The target was a bacterial muconolactone isomerase domain-containing protein.

Target sequence: MLIHSVTYNSGKTAMQKFMIDILLQGLDHDTRMRLLPAEQAMVKTWEEDGSLLASYIKQDAAGIYMVLLAQDAQDADAKLSKLPYYPYMKIEITPLRVM

Starting antibody Fv, with VH and VL each numbered sequentially: VH: QLQLQESGPGLVKPSETLTLTCTVSGGSISSGHYMWVWIRQPPGKGLEWIGHIYSGEVTNYNPSLKSRVTVSVDTSKNQFSLKLNSVAATDTALYYCARMPVRPDDDYESIWGQGTLVTVSS VL: QSALTQPASVSGSPGQSITISCTGTSSDIGDYDFVSWYQQHPGKAPELMIYKVSKRPSGVSDRFSGSKSGNTASLTISGLQAEDEADYYCSSFTGSGRLVFGGGTKLTVL

Predicted complex (target, then binder):
Amino acid sequence: MLIHSVTYNSGKTAMQKFMIDILLQGLDHDTRMRLLPAEQAMVKTWEEDGSLLASYIKQDAAGIYMVLLAQDAQDADAKLSKLPYYPYMKIEITPLRVM
Amino acid sequence: QLQLQESGPGLVKPSETLTLTCTVSGGSISSGHYMWVWIRQPPGKGLEWIGHIYSGEVTNYNPSLKSRVTVSVDTSKNQFSLKLNSVAATDTALYYCARMPVRPDDDYESIWGQGTLVTVSS
Amino acid sequence: QSALTQPASVSGSPGQSITISCTGTSSDIGDYDFVSWYQQHPGKAPELMIYKVSKRPSGVSDRFSGSKSGNTASLTISGLQAEDEADYYCSSFTGSGRLVFGGGTKLTVL
């Protein structure tokens, strides 16, 4: 496995890739279905503007992996905070290395 | 420092609509990290959640009030509002606005206004 | 009718410890760790004392502690002082997105 230790932020605003690990906790079924259309609509805007690079529902359906483009981890979290499911998300954000 | 201030009428007649506004200063209402909450407390009684709004447009309401209540945000004024239709004497209460983290799992600061008394009387 | 059950009153003497209970359903308390406790002195807005079952906001004395077992959350106040005399409310954020409050407990310091 290759480890590349060199990372940098340019002096210009650059978008970075982040792995987003979301676990949904405390969201009951009826509320999940009520909010689903708005959740899907927001995610679709990210697909269309190119900031969502990949999205996978975990096999147990209890969460989602995403790869997002954002300026930094705070910006990635700010994007996630627009989602109707955000109150129920336990989120881990991991920057991904530029190769 | 972030502060919340309720404003609105102190007296409302039965069957009319109560409208209250909460003005946010020292911070932005546009953040997706917070929910904007209305709570009331009838004189001598406990706290009752009315409803809240987050993510700009997602609302949740107390089922006992849901048919009569609307919470909304005006980002241009940095305010959020409560409308409660068809008020009755049982709607007499001290009304609070509050800011709470939208994720209850986050490290937490709960910011409340000082409350405004609304009396429903003829 | 509150969704969370608290005793109407509790009392204690200065220096003692007291505990206030807050009981709900599994969907209100047992399944989640979203319980908070508020202190309210007469004529004042509620002030957050405990969140996420057991965490204290900055500035809150470590005499205040919280815990949960099953469907019951508890607030414990040690080293009881006269200024602790107030009304105390538990609250919980539920899976339906509701914020529910207990009925409140009046603490008297004798």
């Amino acid at each position: 496995m290759l480890i590349h230790s060199v990372t940098y932020n340019s002096g210009k605003t650059a978008m970075q890739k982040f792995m987003i690990d979301i676990l949904l906790q405390g969201l009951d079924h009826d509320t999940r279905m009520r909010l689903l259309p708005a959740e899907q609509a927001m995610v679709k805007t990210w697909e269309e503007d190119g900031s969502l690079l990949a999205s996978y529902i975990k096999q147990d359906a209890a969460g989602i992996y995403m790869v997002l483009l954002a300026q930094d981890a705070q910006d990635a979290d700010a994007k996630l905070s627009k989602l109707p499911y955000y109150p129920y998300m336990k989120i881990e954000i991991t920057p991904l290395r530029v190769m | 420092q972030l502060q919340l201030q309720e404003s609105g009428p102190g007296l409302v007649k039965p069957s009319e609509t109560l409208t209250l506004t909460c003005t946010v200063s020292g911070g932005s209402i546009s953040s997706g990290h917070y929910m904007w909450v209305w709570i009331r407390q009838p004189p001598g009684k406990g706290l009752e959640w009315i409803g809240h709004i987050y993510s700009g447009e997602v609302t949740n309401y107390n089922p006992s009030l849901k048919s009569r209540v609307t919470v909304s945000v005006d980002t241009s004024k940095n305010q959020f509002s409560l409308k409660l239709n068809s008020v009755a004497a049982t709607d007499t209460a001290l009304y609070y606005c509050a800011r709470m983290p939208v994720r209850p799992d986050d490290d937490y600061e709960s910011i409340w206004g000082q409350g405004t008394l609304v009396t429903v009387s003829s | 009718q509150s969704a969370l059950t608290q005793p109407a009153s509790v009392s204690g003497s200065p220096g003692q410890s007291i505990t206030i209970s807050c009981t709900g359903t599994s969907s209100d308390i047992g399944d989640y760790d979203f319980v908070s406790w508020y202190q309210q002195h007469p004529g004042k807005a509620p002030e957050l004392m405990i969140y996420k079952v057991s965490k204290r906001p900055s500035g809150v004395s470590d005499r205040f502690s919280g815990s949960k077992s099953g469907n019951t959350a508890s607030l414990t106040i040690s080293g009881l002082q006269a200024e602790d005399e107030a009304d105390y409310y538990c609250s919980s954020f539920t899976g339906s997105g509701r914020l529910v409050f207990g009925g409140g407990t009046k603490l008297t310091v004798l």

All structures and binding outcomes here were computed, and none was measured.

## Mutant 1: VH Arg103Ile

In the starting design, which served as the first baseline, VH Arg103 in CDR-H3 lay against target Tyr86 and Pro87 and hydrogen-bonded to the Met89 backbone. Replacing it with isoleucine gave a large predicted loss. The Fv could no longer be placed reliably on the target, perhaps because isoleucine lacks arginine's reach and its hydrogen-bonding tip.

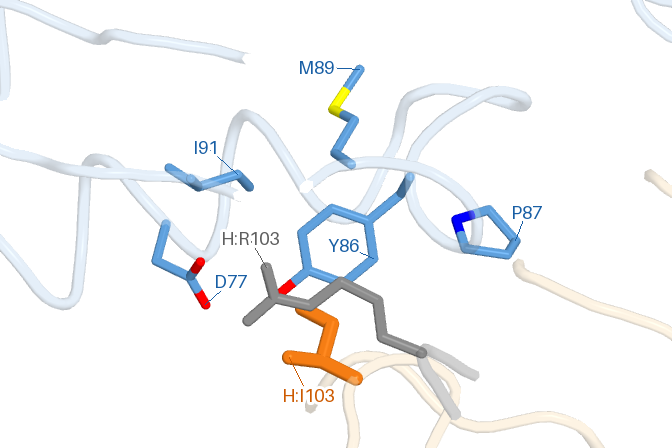
VH Arg103Ile overlaid on the baseline pose, with the old side chain gray, the new one orange and target residues, including Tyr86, Pro87 and Met89, blue. Dashes in these pictures mark polar contacts in a single prediction; the text goes by what most predictions agree on, which may be fewer bonds.

## Mutant 2: VL Phe93Leu

Leucine replaced VL Phe93, a CDR-L3 residue that rested against target Pro87 and Tyr88. The change was predicted to be neutral and was not kept. Leucine made no consistent target contact, and backbone hydrogen bonds to target Lys82 and Asp28 disappeared elsewhere. The ring's contacts seemed dispensable in this background.

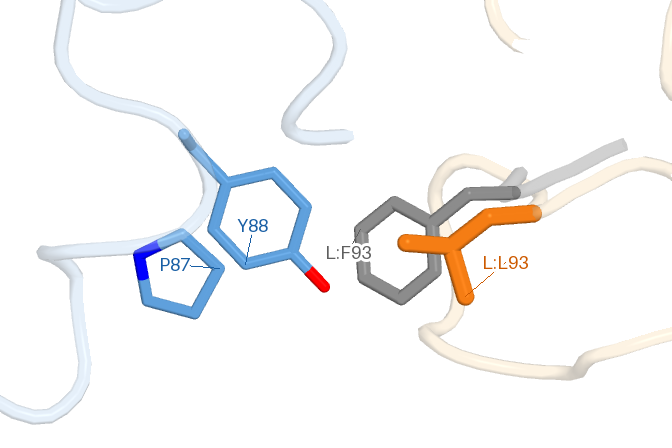
VL Phe93Leu beside target Pro87 and Tyr88.

## Mutant 3: VH Gly32Ile

VH Gly32 in CDR-H1 only grazed target Ser81, Lys82 and Tyr86. With isoleucine there, the design ranked worse than the baseline. No dependable binding mode emerged, so contacts could not explain the result. A branched side chain may have crowded the loop or restricted a backbone shape that glycine allows.

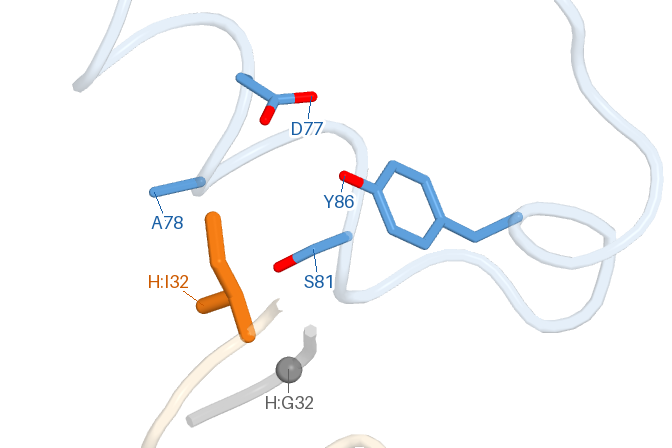
VH Gly32Ile with target Asp77, Ala78, Ser81 and Tyr86.

## Mutant 4: VH His33Asn

VH His33 in CDR-H1, which hydrogen-bonded to target Asp77 and touched Ser81 and Tyr86, became asparagine. Predicted binding was essentially unchanged, and histidine stayed. Asparagine hydrogen-bonded to target Ser81 instead, while VL Tyr32 gained contact with target Tyr88 and VH Ser55 lost its bond to target Lys82. These exchanges may have roughly cancelled.

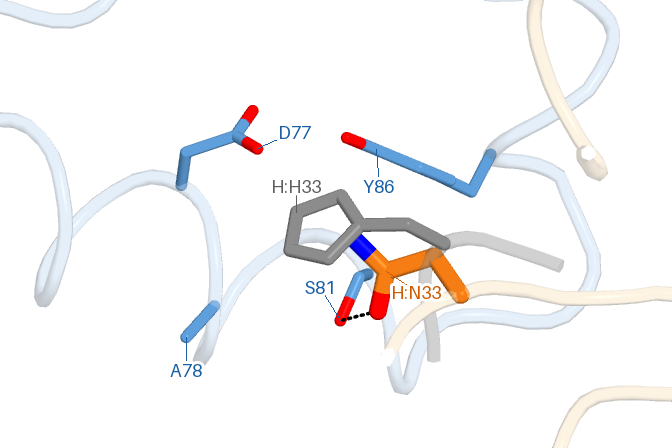
VH His33Asn near target Asp77, Ser81 and Tyr86.

## Mutant 5: VH Tyr54Phe

This replacement removed the hydroxyl of VH Tyr54 in CDR-H2, which hydrogen-bonded to the backbone of target Pro84 while the ring met Pro84 and Pro87. The calculation strongly disfavored it and left the Fv's placement uncertain. Since phenylalanine retains the ring, the hydroxyl's bond was probably an important anchor.

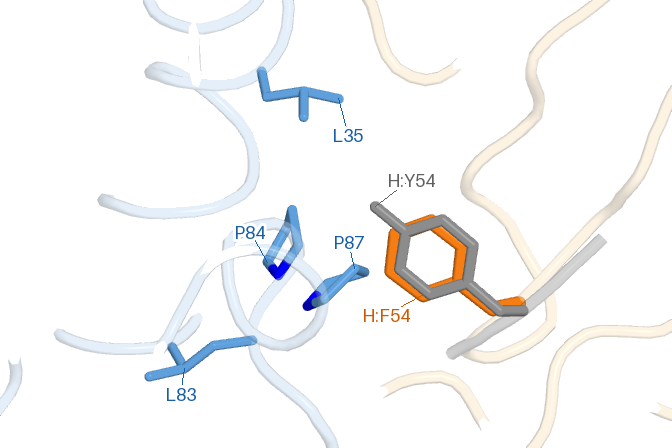
VH Tyr54Phe among target Leu35, Leu83, Pro84 and Pro87.

## Mutant 6: VH Asn60Gln + VH Val102Trp + VL Gly95Phe

Three residues were enlarged together. VH Asn60 in CDR-H2 had hydrogen-bonded to target Arg34, VH Val102 in CDR-H3 had touched target Tyr86 and Pro87, and VL Gly95 in CDR-L3 had shared a backbone-to-backbone hydrogen bond with target Asp28. Predicted binding was much weaker, and no convincing complex formed. The added bulk may not have fitted, but no single replacement could be blamed.

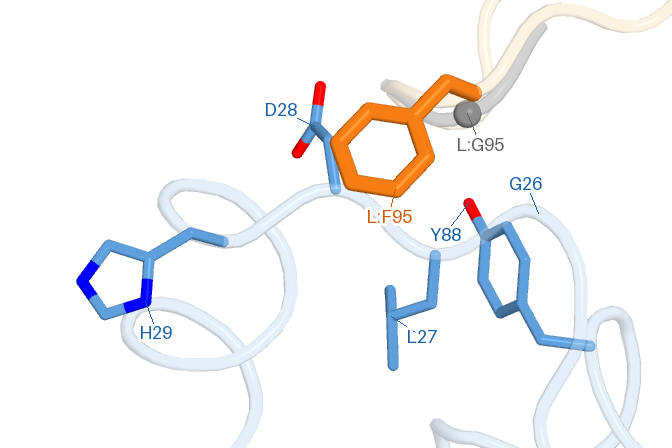
VL Gly95Phe overlaid on the baseline pose, near target Gly26, Asp28 and Tyr88.

## Mutant 7: VH Arg103Val

Valine took the place of VH Arg103, which contacted target Tyr86, Pro87 and the Met89 backbone. The mutant ranked far worse and had no well-defined position on the target. Like isoleucine, valine is short, branched and nonpolar, so it probably could not replace the arginine's polar contact.

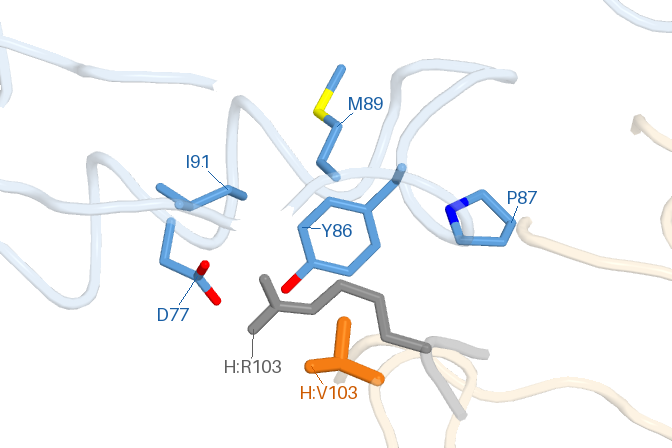
VH Arg103Val superimposed on the baseline pose, with target Tyr86, Pro87 and Met89.

## Mutant 8: VH Arg103Trp

The same arginine, lying along target Tyr86 and Pro87 and bonded to Met89, was changed to tryptophan. This was predicted to be strongly deleterious. The binding geometry was again unresolved, suggesting that size alone could not stand in for a flexible, positively charged side chain.

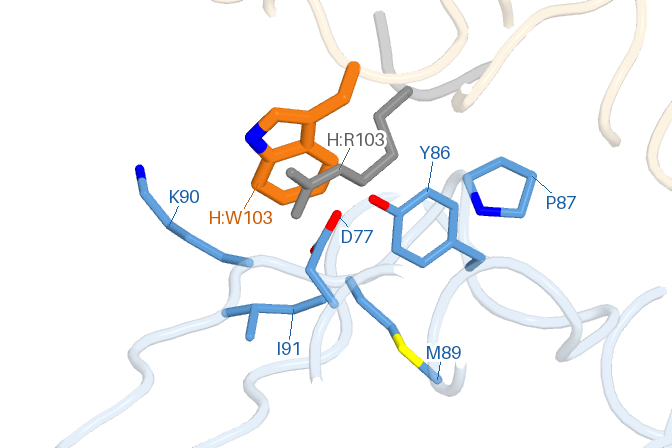
VH Arg103Trp overlaid on the baseline pose, with target Tyr86, Pro87, Met89 and Lys90.

## Mutant 9: VH Val102Leu

VH Val102, in contact with target Tyr86 and Pro87, was lengthened to leucine. The result was a predicted gain, and this mutant became the baseline. Leucine kept both partners, and VL Tyr32 gained contact with target Tyr88. The longer aliphatic side chain may have fitted the tyrosine and proline rings more snugly.

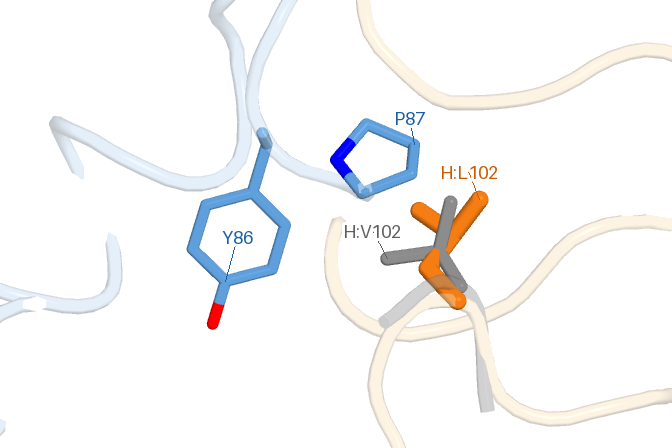
VH Val102Leu beside target Tyr86 and Pro87.

## Mutant 10: VL Tyr32Arg

Arginine replaced VL Tyr32 in CDR-L1, which by then touched target Gln25, Gly26 and Tyr88 and hydrogen-bonded to the Pro87 backbone. Predicted binding was much stronger, and the replacement joined VH Val102Leu in the baseline.

Arginine lay against target Gly26 and Tyr88, while VL Phe93 lost its contact with that tyrosine. The contacts did not explain the gain. Possibly a flexible cation suited the backbone carbonyls of these target loops better than a rigid ring did.

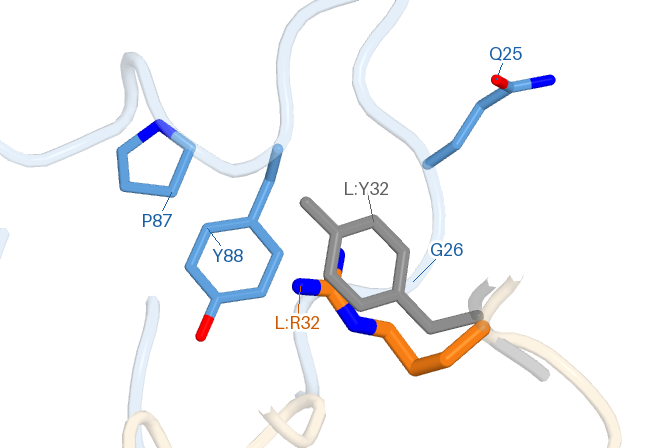
VL Tyr32Arg with target Gln25, Gly26, Pro87 and Tyr88.

## Mutant 11: VL Gly95Arg

VL Gly95, whose backbone hydrogen-bonded to that of target Asp28, became arginine. A large predicted loss followed. The arginine touched target Gly26 in place of that bond, VL Arg32 lost its own contact with that glycine, and VL Thr94 lost a backbone bond to target Tyr88. Adding a side chain probably disturbed the close approach of CDR-L3.

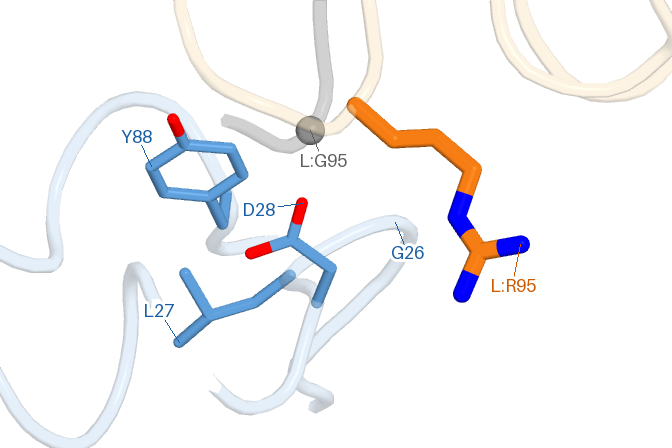
VL Gly95Arg near target Gly26, Leu27, Asp28 and Tyr88.

## Mutant 12: VL Phe93Tyr

Tyrosine added a hydroxyl to VL Phe93, which in this baseline contacted only target Pro87. The mutant was disfavored by the calculation. The ring still met the proline and the hydroxyl found no target partner, so the contacts offered no clear cause. Partly burying an unpaired polar group may have carried a cost.

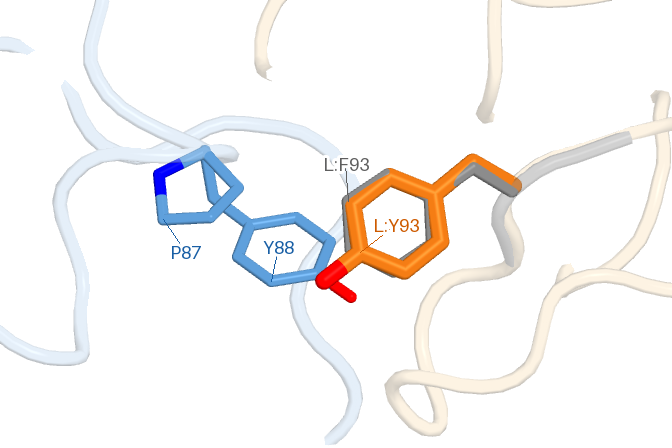
VL Phe93Tyr alongside target Pro87 and Tyr88.

## Mutant 13: VH Arg103Ile

Isoleucine was tried again on the updated baseline, where VH Arg103 hydrogen-bonded to target Tyr86 and rested against Tyr86 and Pro87. The design ranked far worse, with no trustworthy arrangement of the complex. The two adopted replacements had apparently not relieved the dependence on this arginine.

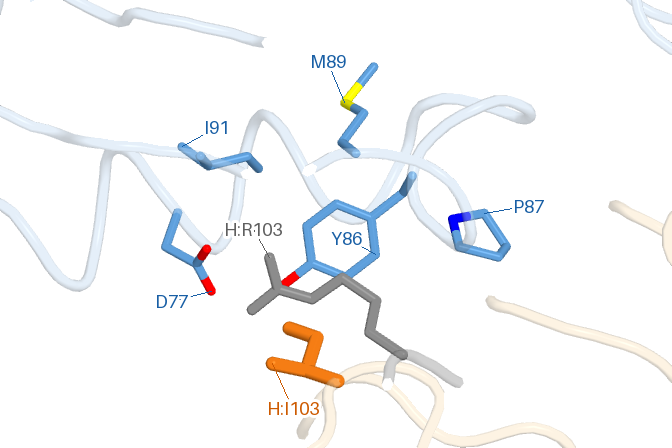
VH Arg103Ile superimposed on the baseline pose, near target Asp77, Tyr86 and Pro87.

## Mutant 14: VL Phe93Ile

The ring of VL Phe93, against target Pro87, was exchanged for isoleucine. Predicted binding was weaker. Isoleucine had no lasting target contact, although VH Asp105 reached target Lys90 and VL Arg32 bonded to the target Gln25 backbone. A backbone bond to target Tyr88 also shifted from VL Thr94 to VL Gly95. Because leucine had been neutral earlier, isoleucine's branching or the changed background may have mattered more than losing the ring.

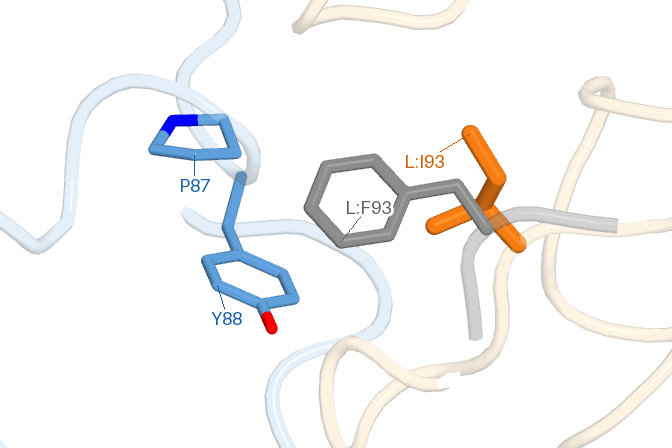
VL Phe93Ile with target Pro87 and Tyr88.

## Mutant 15: VH Leu102Phe + VH Arg103Gly + VL Asp31Tyr

VH Leu102 and VH Arg103 both covered target Tyr86 and Pro87, the arginine also bonding to that tyrosine, while VL Asp31 in CDR-L1 just brushed target Gly26. Changing them to phenylalanine, glycine and tyrosine was predicted to be strongly deleterious and gave no reliable placement. Earlier mutants made the missing arginine a likely cause, though the three effects were not separated.

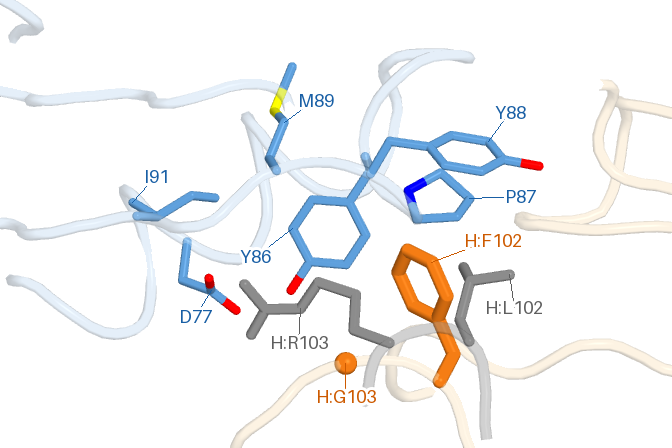
VH Leu102Phe + VH Arg103Gly overlaid on the baseline pose, with target Tyr86, Pro87 and Tyr88.

## Mutant 16: VH Arg103Trp

Tryptophan was retried in place of VH Arg103, which bonded to target Tyr86 and touched both it and Pro87. The calculation strongly disfavored the mutant. This time a complex was resolved, with tryptophan against target Met89 and Lys90 and a new backbone bond from VL Ser96 to target Asp28. These apparently could not make up for the arginine's lost contacts.

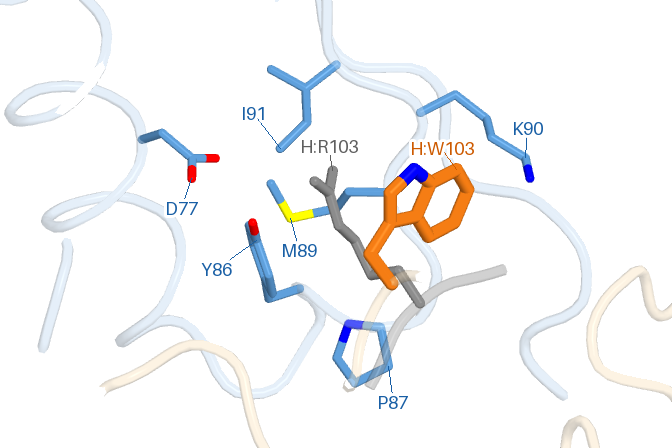
VH Arg103Trp among target Tyr86, Pro87, Met89 and Lys90.

## Mutant 17: VH His33Phe + VH Ser110Val + VL Phe93Tyr

Before these three replacements, VH His33 touched only target Tyr86, VH Ser110 in CDR-H3 had no persistent target contact, and VL Phe93 met target Pro87. With phenylalanine, valine and tyrosine in their places, the design ranked better, and all three entered the baseline.

VH Phe33 nestled against target Asp77, Ala78, Ser81 and Tyr86, its backbone hydrogen-bonding to that serine. VL Tyr93 met target Pro87 and Tyr88, while VH Val110 still had no regular partner. VH Ser30 and VH Ser55 gained hydrogen bonds to target Lys82, and VH Arg103 reached target Ile91.

Closer seating against the target helix was a plausible explanation, but no mutant isolated either VH replacement. VL Phe93Tyr alone had been disfavored, so its effect either depended on context or was outweighed.

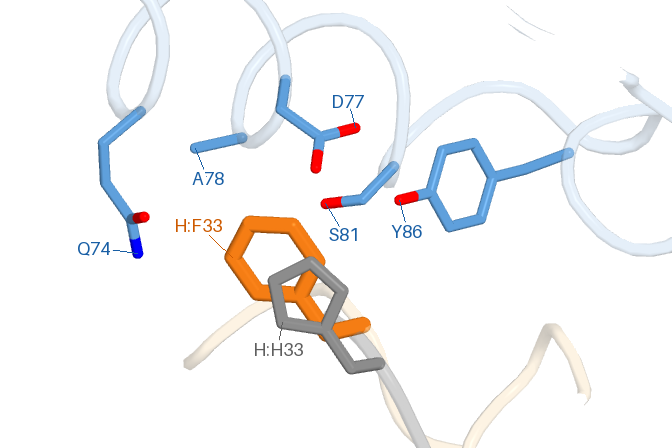
VH His33Phe with target Gln74, Asp77, Ala78, Ser81 and Tyr86.

## Mutant 18: VL Arg32Trp

VL Arg32, now hydrogen-bonded to the target Gln25 backbone and lying against Gly26 and Tyr88, was replaced by tryptophan. This gave a large predicted loss. Tryptophan touched all three residues but lacked the hydrogen bond. VH Ser55 also lost its packing against target Lys82, and VL Ser27 its bond to target Asp28. Together with mutant 10, this suggested a preference for flexibility and positive charge over aromatic surface.

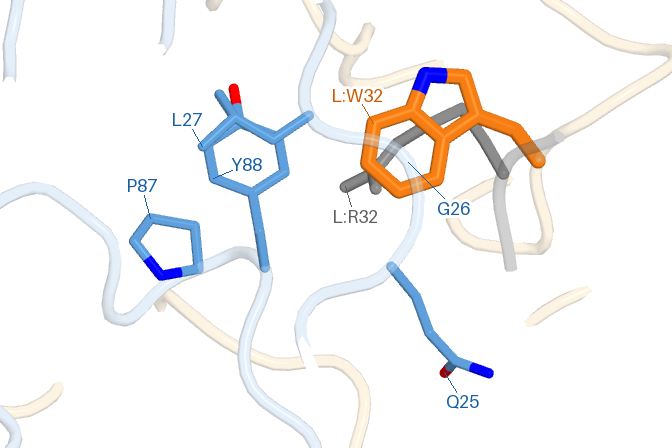
VL Arg32Trp near target Gln25, Gly26 and Tyr88.

## The resulting design

Mutant 17 was the best design overall and ranked far better than the start. It carried VH His33Phe + VH Val102Leu + VH Ser110Val + VL Tyr32Arg + VL Phe93Tyr, and its interface was predicted with confidence.

Final sequence: VH: QLQLQESGPGLVKPSETLTLTCTVSGGSISSGFYMWVWIRQPPGKGLEWIGHIYSGEVTNYNPSLKSRVTVSVDTSKNQFSLKLNSVAATDTALYYCARMPLRPDDDYEVIWGQGTLVTVSS VL: QSALTQPASVSGSPGQSITISCTGTSSDIGDRDFVSWYQQHPGKAPELMIYKVSKRPSGVSDRFSGSKSGNTASLTISGLQAEDEADYYCSSYTGSGRLVFGGGTKLTVL

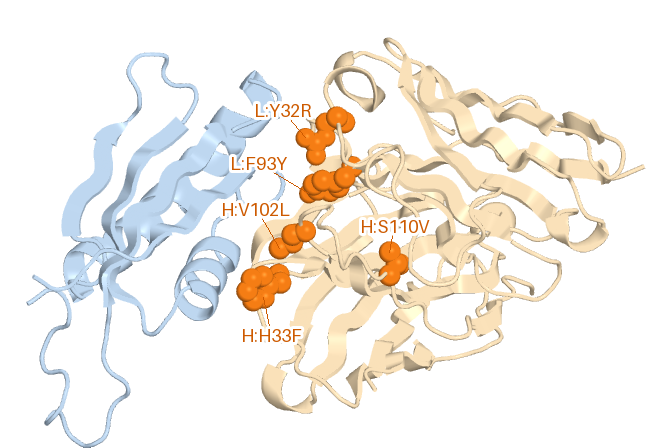
The whole final complex, with the target pale blue, the binder pale orange and side chains that differ from the start as orange spheres.

## What the target wanted from a binder

The predictions favored a binder centered on the target loop from Pro84 to Tyr88. They called for arginine at VH 103, which in the final model contacted target Tyr86, Pro87 and Ile91 and formed a salt bridge with Asp77. They also favored tyrosine at VH 54, with its hydroxyl on the target Pro84 backbone, and leucine over valine at VH 102.

On one flank, arginine was preferred at VL 32, beside target Gln25, Gly26 and Tyr88, and glycine at VL 95, against the target Asp28 backbone. On the other, phenylalanine at VH 33 covered the helix around target Asp77 and Ser81, although it, VH Val110 and VL Tyr93 were supported only as a set.

The replacements to avoid, by these predictions, were hydrophobic residues at VH 103, loss of the VH Tyr54 hydroxyl, aromatic rings at VL 32, isoleucine at VL 93, and bulky side chains in place of VH Gly32 or VL Gly95.